The target was the CID domain of human Regulation of nuclear pre-mRNA domain-containing protein 1A: SAFSEAALEKKLSELSNSQQSVQTLSLWLIHHRKHSRPIVTVWERELRKAKPNRKLTFLYLANDVIQNSKRKGPEFTKDFAPVIVEAFKHVSSETDESCKKHLGRVLSIWEERSVYENDVLEQLKQALYGDK

The starting binder was a 125-residue nanobody: EVQLVESGGRLVRTGGSLRLSCAASGYTFSKYDMGWFRQAPGKEREVVAAISSSGGSTWYADSVKGRFTISRDNAKNTVYLQMNSLKPEDTAVYYCARDLVLRGGDVFTLNPYYWGQGTQVTVSS

Predicted starting complex, target first:
């Protein structure tokens, strides 16, 4: 289907806490990867509005998009980079302590696979585990 | 150096039972959720069962719920899949994988990377 910011906003409002929901939206986003910048912008805005129990699923969506899009091009990896550290921090502060375990798992995987360079990885570690 | 080795797959008749094992090494097994995936000919690999790091929580795909039971033995670094009431539709290569999480009664795959050779399960009519 055609991309629009309104369509994405609707799809994000319907995103459920299930693997199938995440995978379905991820495939649609990767299909529209030429719109990565507005996609990331809408994603970040809707993340901040989402109820706490949905916020981690937004990060699982971002993880799926970033990792599965790499074979097609760098657009999502590049466009998520400026927002991903604050997104980790936001989700960690807005949800319970078990959320840190789950975000830590995503971060550990990104480190193992060099999804981001060390400067972003260190900022993510500080956002999740740091004193600040 | 993460290594996952599946075993126990074989030919069984419809209605039969089978137990799969997955031996894990190269990481601290007891800290990670684990899952079983399967891939039927011409289809995408799909997660069918998952178990939390402690073994306290499980998840099952609707297609296997009530028939399959996942378990783990953290002392042996092994995850198991007990498969009962097998159907021809269960015919697939079965794989275990590490990179997933159980959260709130749901499973989320984190783009699993480490795969073994898998173990073939064939269910005959």

The site was a mostly helical surface, running from target N17 and Q19 across Y60 and I109 to the charged R105, E112 and R113. The nanobody met it mainly through CDR3, with CDR1 beside target R105. Numbering is sequential along each chain and follows no antibody scheme.

All structures and binding effects here are model predictions, and experiments might show otherwise. Each design was made from the best one so far, called the parent.

## Design 1: L102H+L110N

For predicted binding, L102H+L110N was severely detrimental, and the parent stayed. Binder L102 had only grazed target H102, whereas binder L110 had lain against target Y60, V106 and I109. The variant could not be placed reliably on the target. Losing that hydrophobic packing was the likelier cause, though the swaps were not separated.

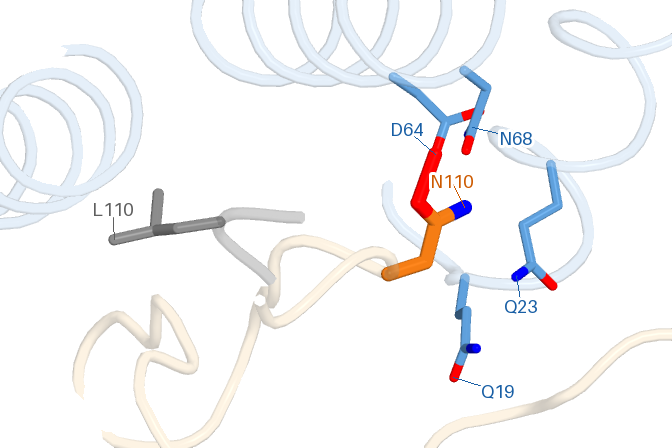
L110N, with the old binder laid onto the new pose: old side chain gray, new one orange, and target Q19, Q23, D64 and N68 blue. Here and below, any dashes link polar atoms that lie close in one sampled model; the text counts only contacts that most of the models share.

## Design 2: T109I+Y113E

T109I+Y113E was a predicted regression from the parent and was dropped. Isoleucine at binder 109 kept the packing and backbone hydrogen bond to target Q19 but lost the bond made by threonine's hydroxyl. Binder E113 gained a salt bridge to target R113, while binder R98 came close to that same positive charge. Either swap could have been responsible.

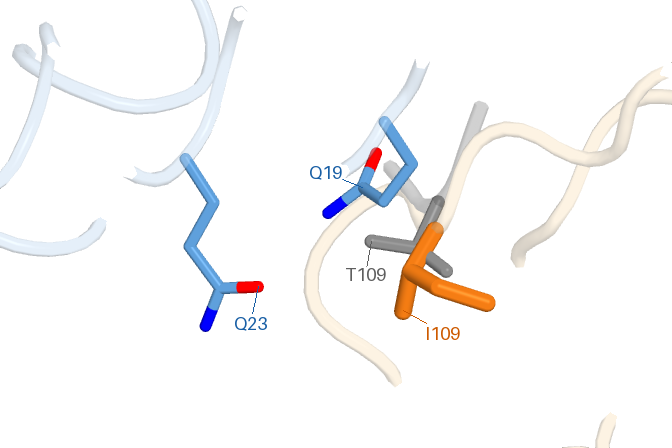
T109I beside target Q19 and Q23.

## Design 3: V101I+Y113A

The computed consequence of V101I+Y113A was roughly preserved binding, and neither swap was kept. Binder I101 added target H102 to valine's contacts with Y60 and R105, while binder A113 gave up most of the packing on target R113. A gain may have offset a loss, or both may have mattered little.

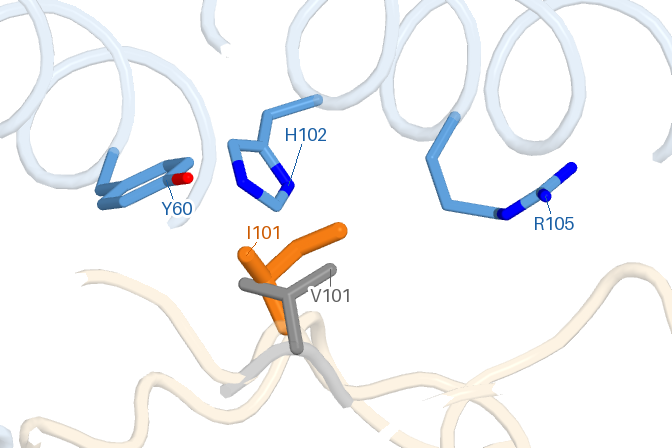
V101I among target Y60, H102 and R105.

## Design 4: Y113D

With Y113D, the nanobody was predicted to bind much as before, so the parent stood. Aspartate stayed against target R113 and added a salt bridge. The charge pair may only have repaid the cost of desolvating it and removing the ring.

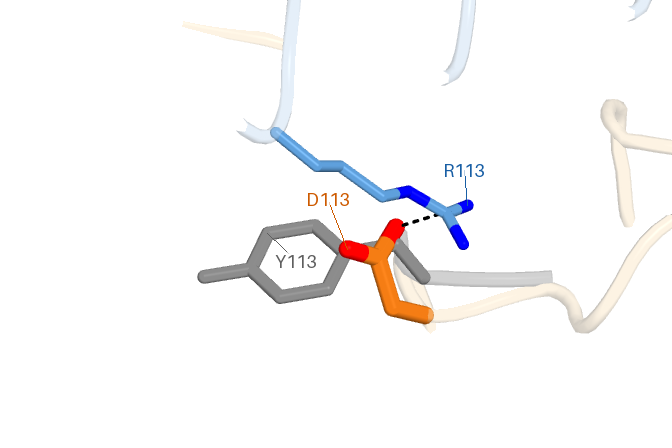
Y113D beside target R113.

## Design 5: N111Y

When N111Y was introduced, modelled binding was essentially unchanged, and the swap was set aside. Tyrosine still leaned on target Q67 but traded the hydrogen bond there for bonds to N68 and R71. The backbone bond to target R113 survived, so this position seemed to have room for a larger neutral hydrogen-bonding residue.

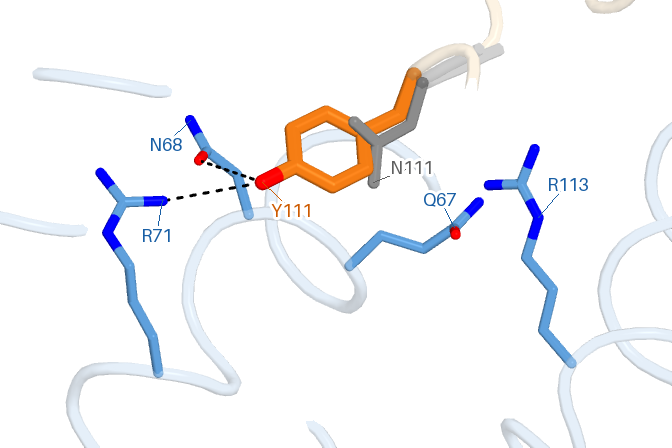
N111Y with target Q67, N68, R71 and R113.

## Design 6: Y114K

As far as predicted binding went, Y114K was detrimental and was discarded. The tyrosine had merely brushed target E112, and lysine found no lasting partner despite its complementary charge. These local contacts explained little, although elsewhere binder V101 lost its packing on target R105 and hydrogen bonds rearranged.

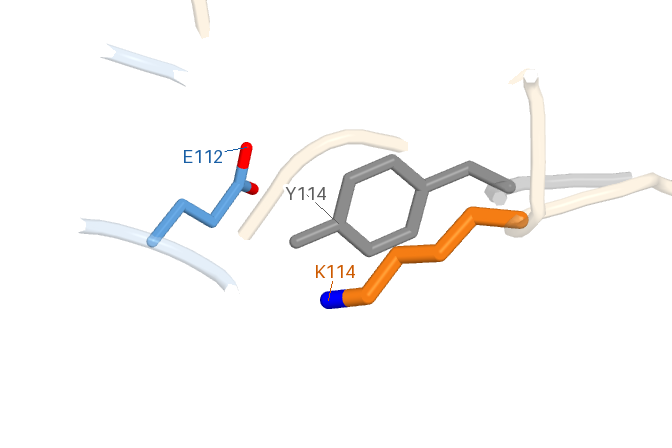
Y114K near target E112.

## Design 7: F108I

F108I was a predicted improvement and became the parent. Isoleucine kept phenylalanine's contacts with target N17, S18 and Y60 while releasing V22. Nearby, binder R103 gained a backbone hydrogen bond to target N17, and binder V107 paired backbone to backbone with target Q19. The smaller hydrophobic side chain probably let CDR3 settle more closely along this edge.

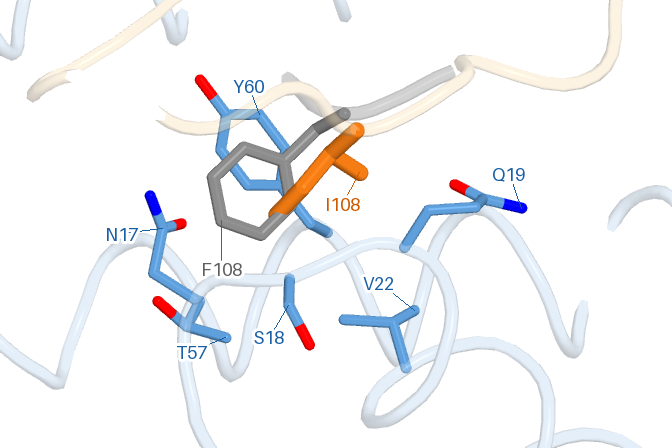
F108I among target N17, S18, Q19, V22, T57 and Y60.

## Design 8: Y113D

On the parent carrying I108, Y113D resulted in weaker computed binding and was rejected. Aspartate again replaced the ring against target R113 and formed a salt bridge, with no contacts lost elsewhere. The contacts did not explain why a previously neutral swap now carried a cost.

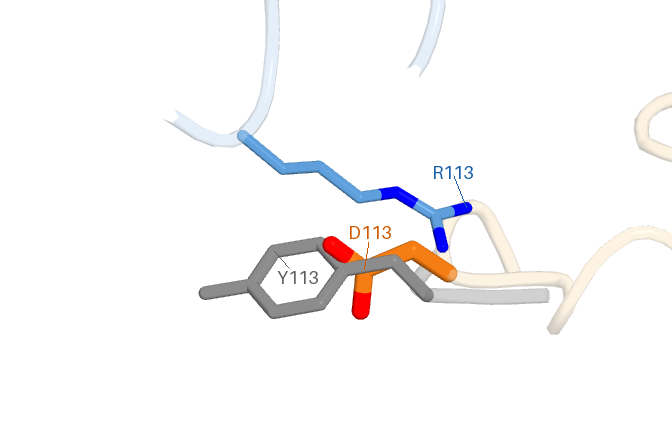
Y113D next to target R113.

## Design 9: Y113W

With Y113W, the nanobody was expected to bind slightly more readily, and the swap was carried forward. Tryptophan lay against target R113 as tyrosine had, its broader ring perhaps offering a better cation–π surface. Around target R105 the changes were mixed: binder D99 gained a salt bridge, binder R98 brought a like charge close, and binder K31 lost its backbone hydrogen bond.

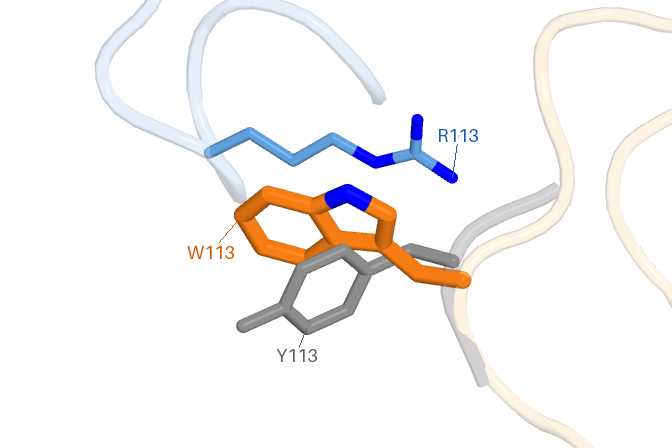
Y113W against target R113.

## Design 10: K31T+D106E

When K31T+D106E was introduced, predicted binding improved, and both swaps joined the parent. In CDR1, T31 restored the backbone hydrogen bond to target R105, and its neighbour Y32 also bonded to that arginine. Target R105 was no longer paired with binder D99 or close to binder R98. Binder E106 rested on target N17, as aspartate had. The visible changes centred on CDR1, but neither swap could be credited alone.

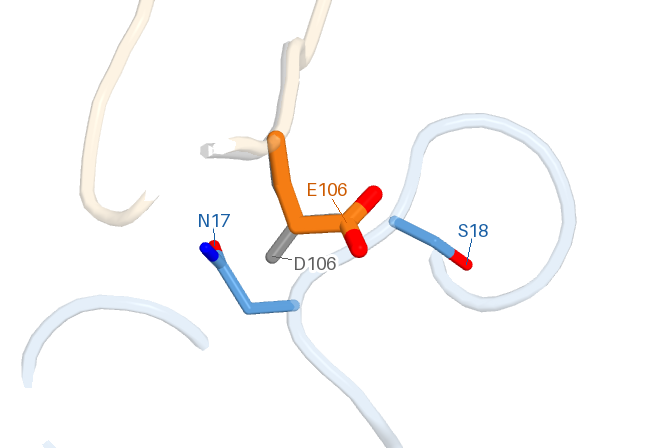
D106E beside target N17 and S18.

## Design 11: R98K

For modelled binding, R98K was detrimental, so arginine stayed. It had formed a salt bridge with target E112, whereas lysine made no persistent target contact. Positive charge alone was apparently insufficient without arginine's reach and forked hydrogen-bonding group.

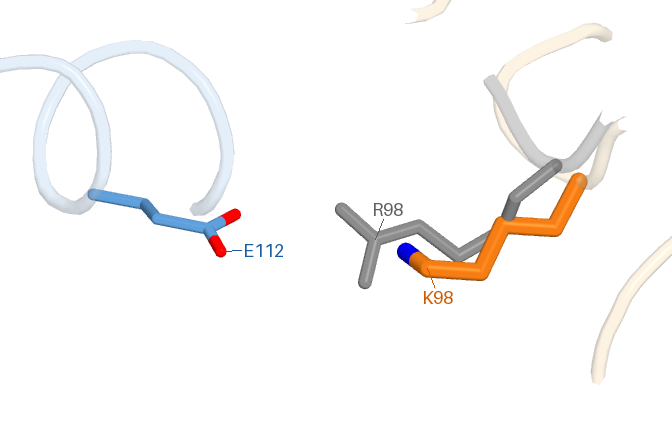
R98K near target E112.

## Design 12: I108D+N111D

I108D+N111D was a large predicted regression and was dropped. Binder I108 had nestled against target N17, S18 and Y60, while binder N111 had hydrogen-bonded to target N63 and N68. No dependable binding arrangement emerged for the variant. Burying a carboxylate beside target Y60, or placing one near target D64, could each have been costly.

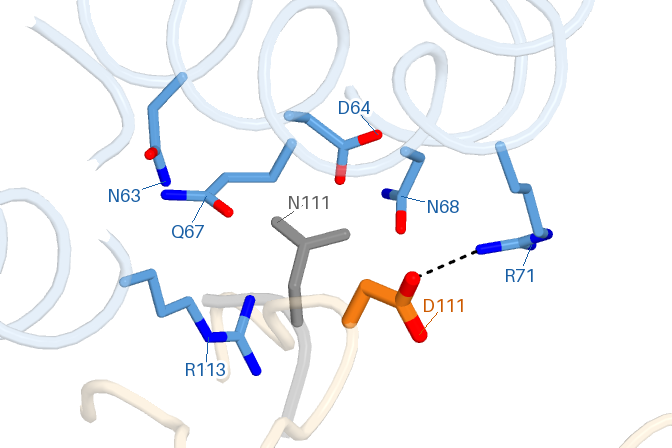
N111D with target N63, D64, Q67, N68, R71 and R113.

## Design 13: T31K+R103F

The predicted consequence of T31K+R103F was about the same binding, and the parent remained. Restoring lysine coincided with loss of the CDR1 hydrogen bonds to target R105. Binder F103 kept arginine's backbone bond to target N17 and its packing on L56 and H102, and added packing on N17 and Y60. That extra contact may have balanced a loss in CDR1.

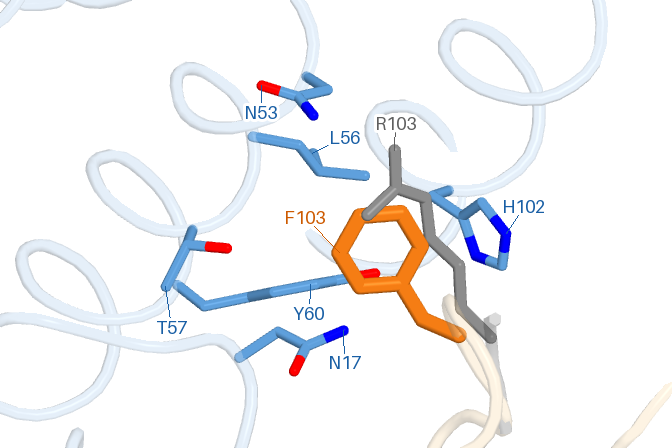
R103F among target N17, N53, L56, T57, Y60 and H102.

## Design 14: L110Q

With L110Q, the nanobody was predicted to bind far less readily, and leucine was retained. It had covered target Y60 and I109, and with glutamine the complex had no convincing geometry. This lone swap supported the suspicion from Design 1 that a polar amide suited this hydrophobic patch poorly.

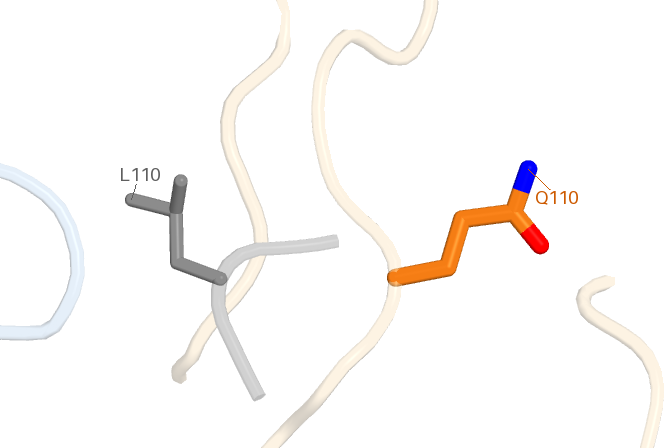
L110Q, with the old binder laid onto the new pose and no target residue near enough to draw.

## Design 15: T109M

When T109M was introduced, computed binding weakened, and the parent stood. Methionine kept the packing and backbone hydrogen bond to target Q19 but lost the side-chain bond. Isoleucine had done the same in Design 2, suggesting that threonine's hydroxyl mattered. Here binder V107 also lost its backbone pairing with target Q19.

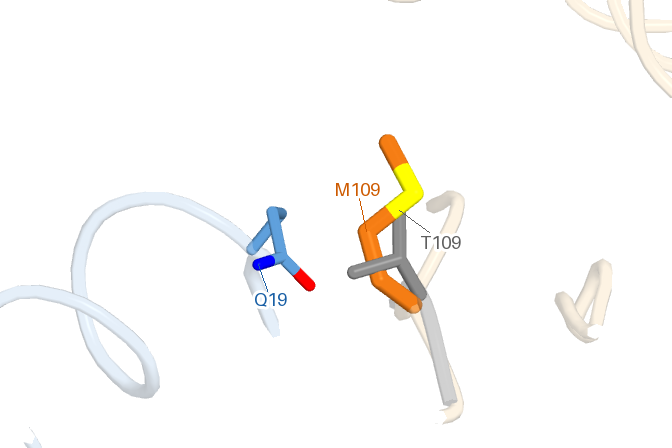
T109M beside target Q19.

## The resulting nanobody

Design 10 was the best overall, carrying K31T+D106E+F108I+Y113W. It had a confidently modelled interface and was predicted to bind far better than the start.

Its sequence was: EVQLVESGGRLVRTGGSLRLSCAASGYTFSTYDMGWFRQAPGKEREVVAAISSSGGSTWYADSVKGRFTISRDNAKNTVYLQMNSLKPEDTAVYYCARDLVLRGGEVITLNPWYWGQGTQVTVSS

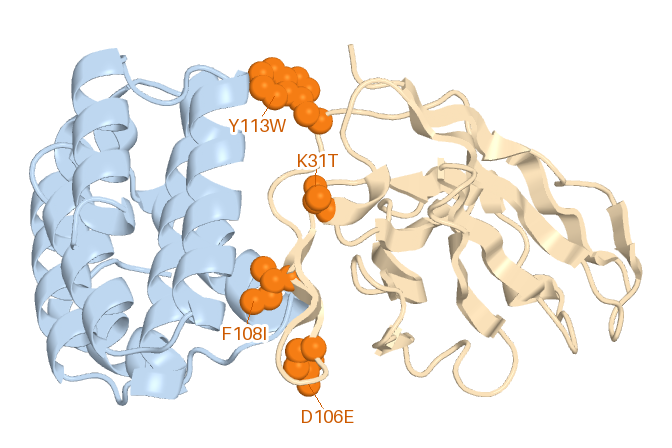
The whole final complex, with the target pale blue, the binder pale orange and side chains that differ from the start as orange spheres.

## What this target wants

The predictions favored a hydrophobic centre on target Y60 and I109, supplied by leucine at binder 110 and by isoleucine, in preference to phenylalanine, at 108. Around it they favored specific polar partners: binder T109 for target Q19, and binder R98 for target E112. Binder T31 and Y32 engaged target R105, though the gain with T31 came together with E106.

At binder 113, tryptophan was slightly preferred against target R113, while acidic residues brought no predicted benefit despite their salt bridges. Binder 111 accepted asparagine or tyrosine, and 101 and 103 appeared to tolerate hydrophobic replacements, tested only in paired swaps.

The predictions argued against lysine at binder 98 or 114 and against losing the hydroxyl at 109. Most strongly, they disfavored a polar amide at binder 110 and the combination of aspartates at 108 and 111.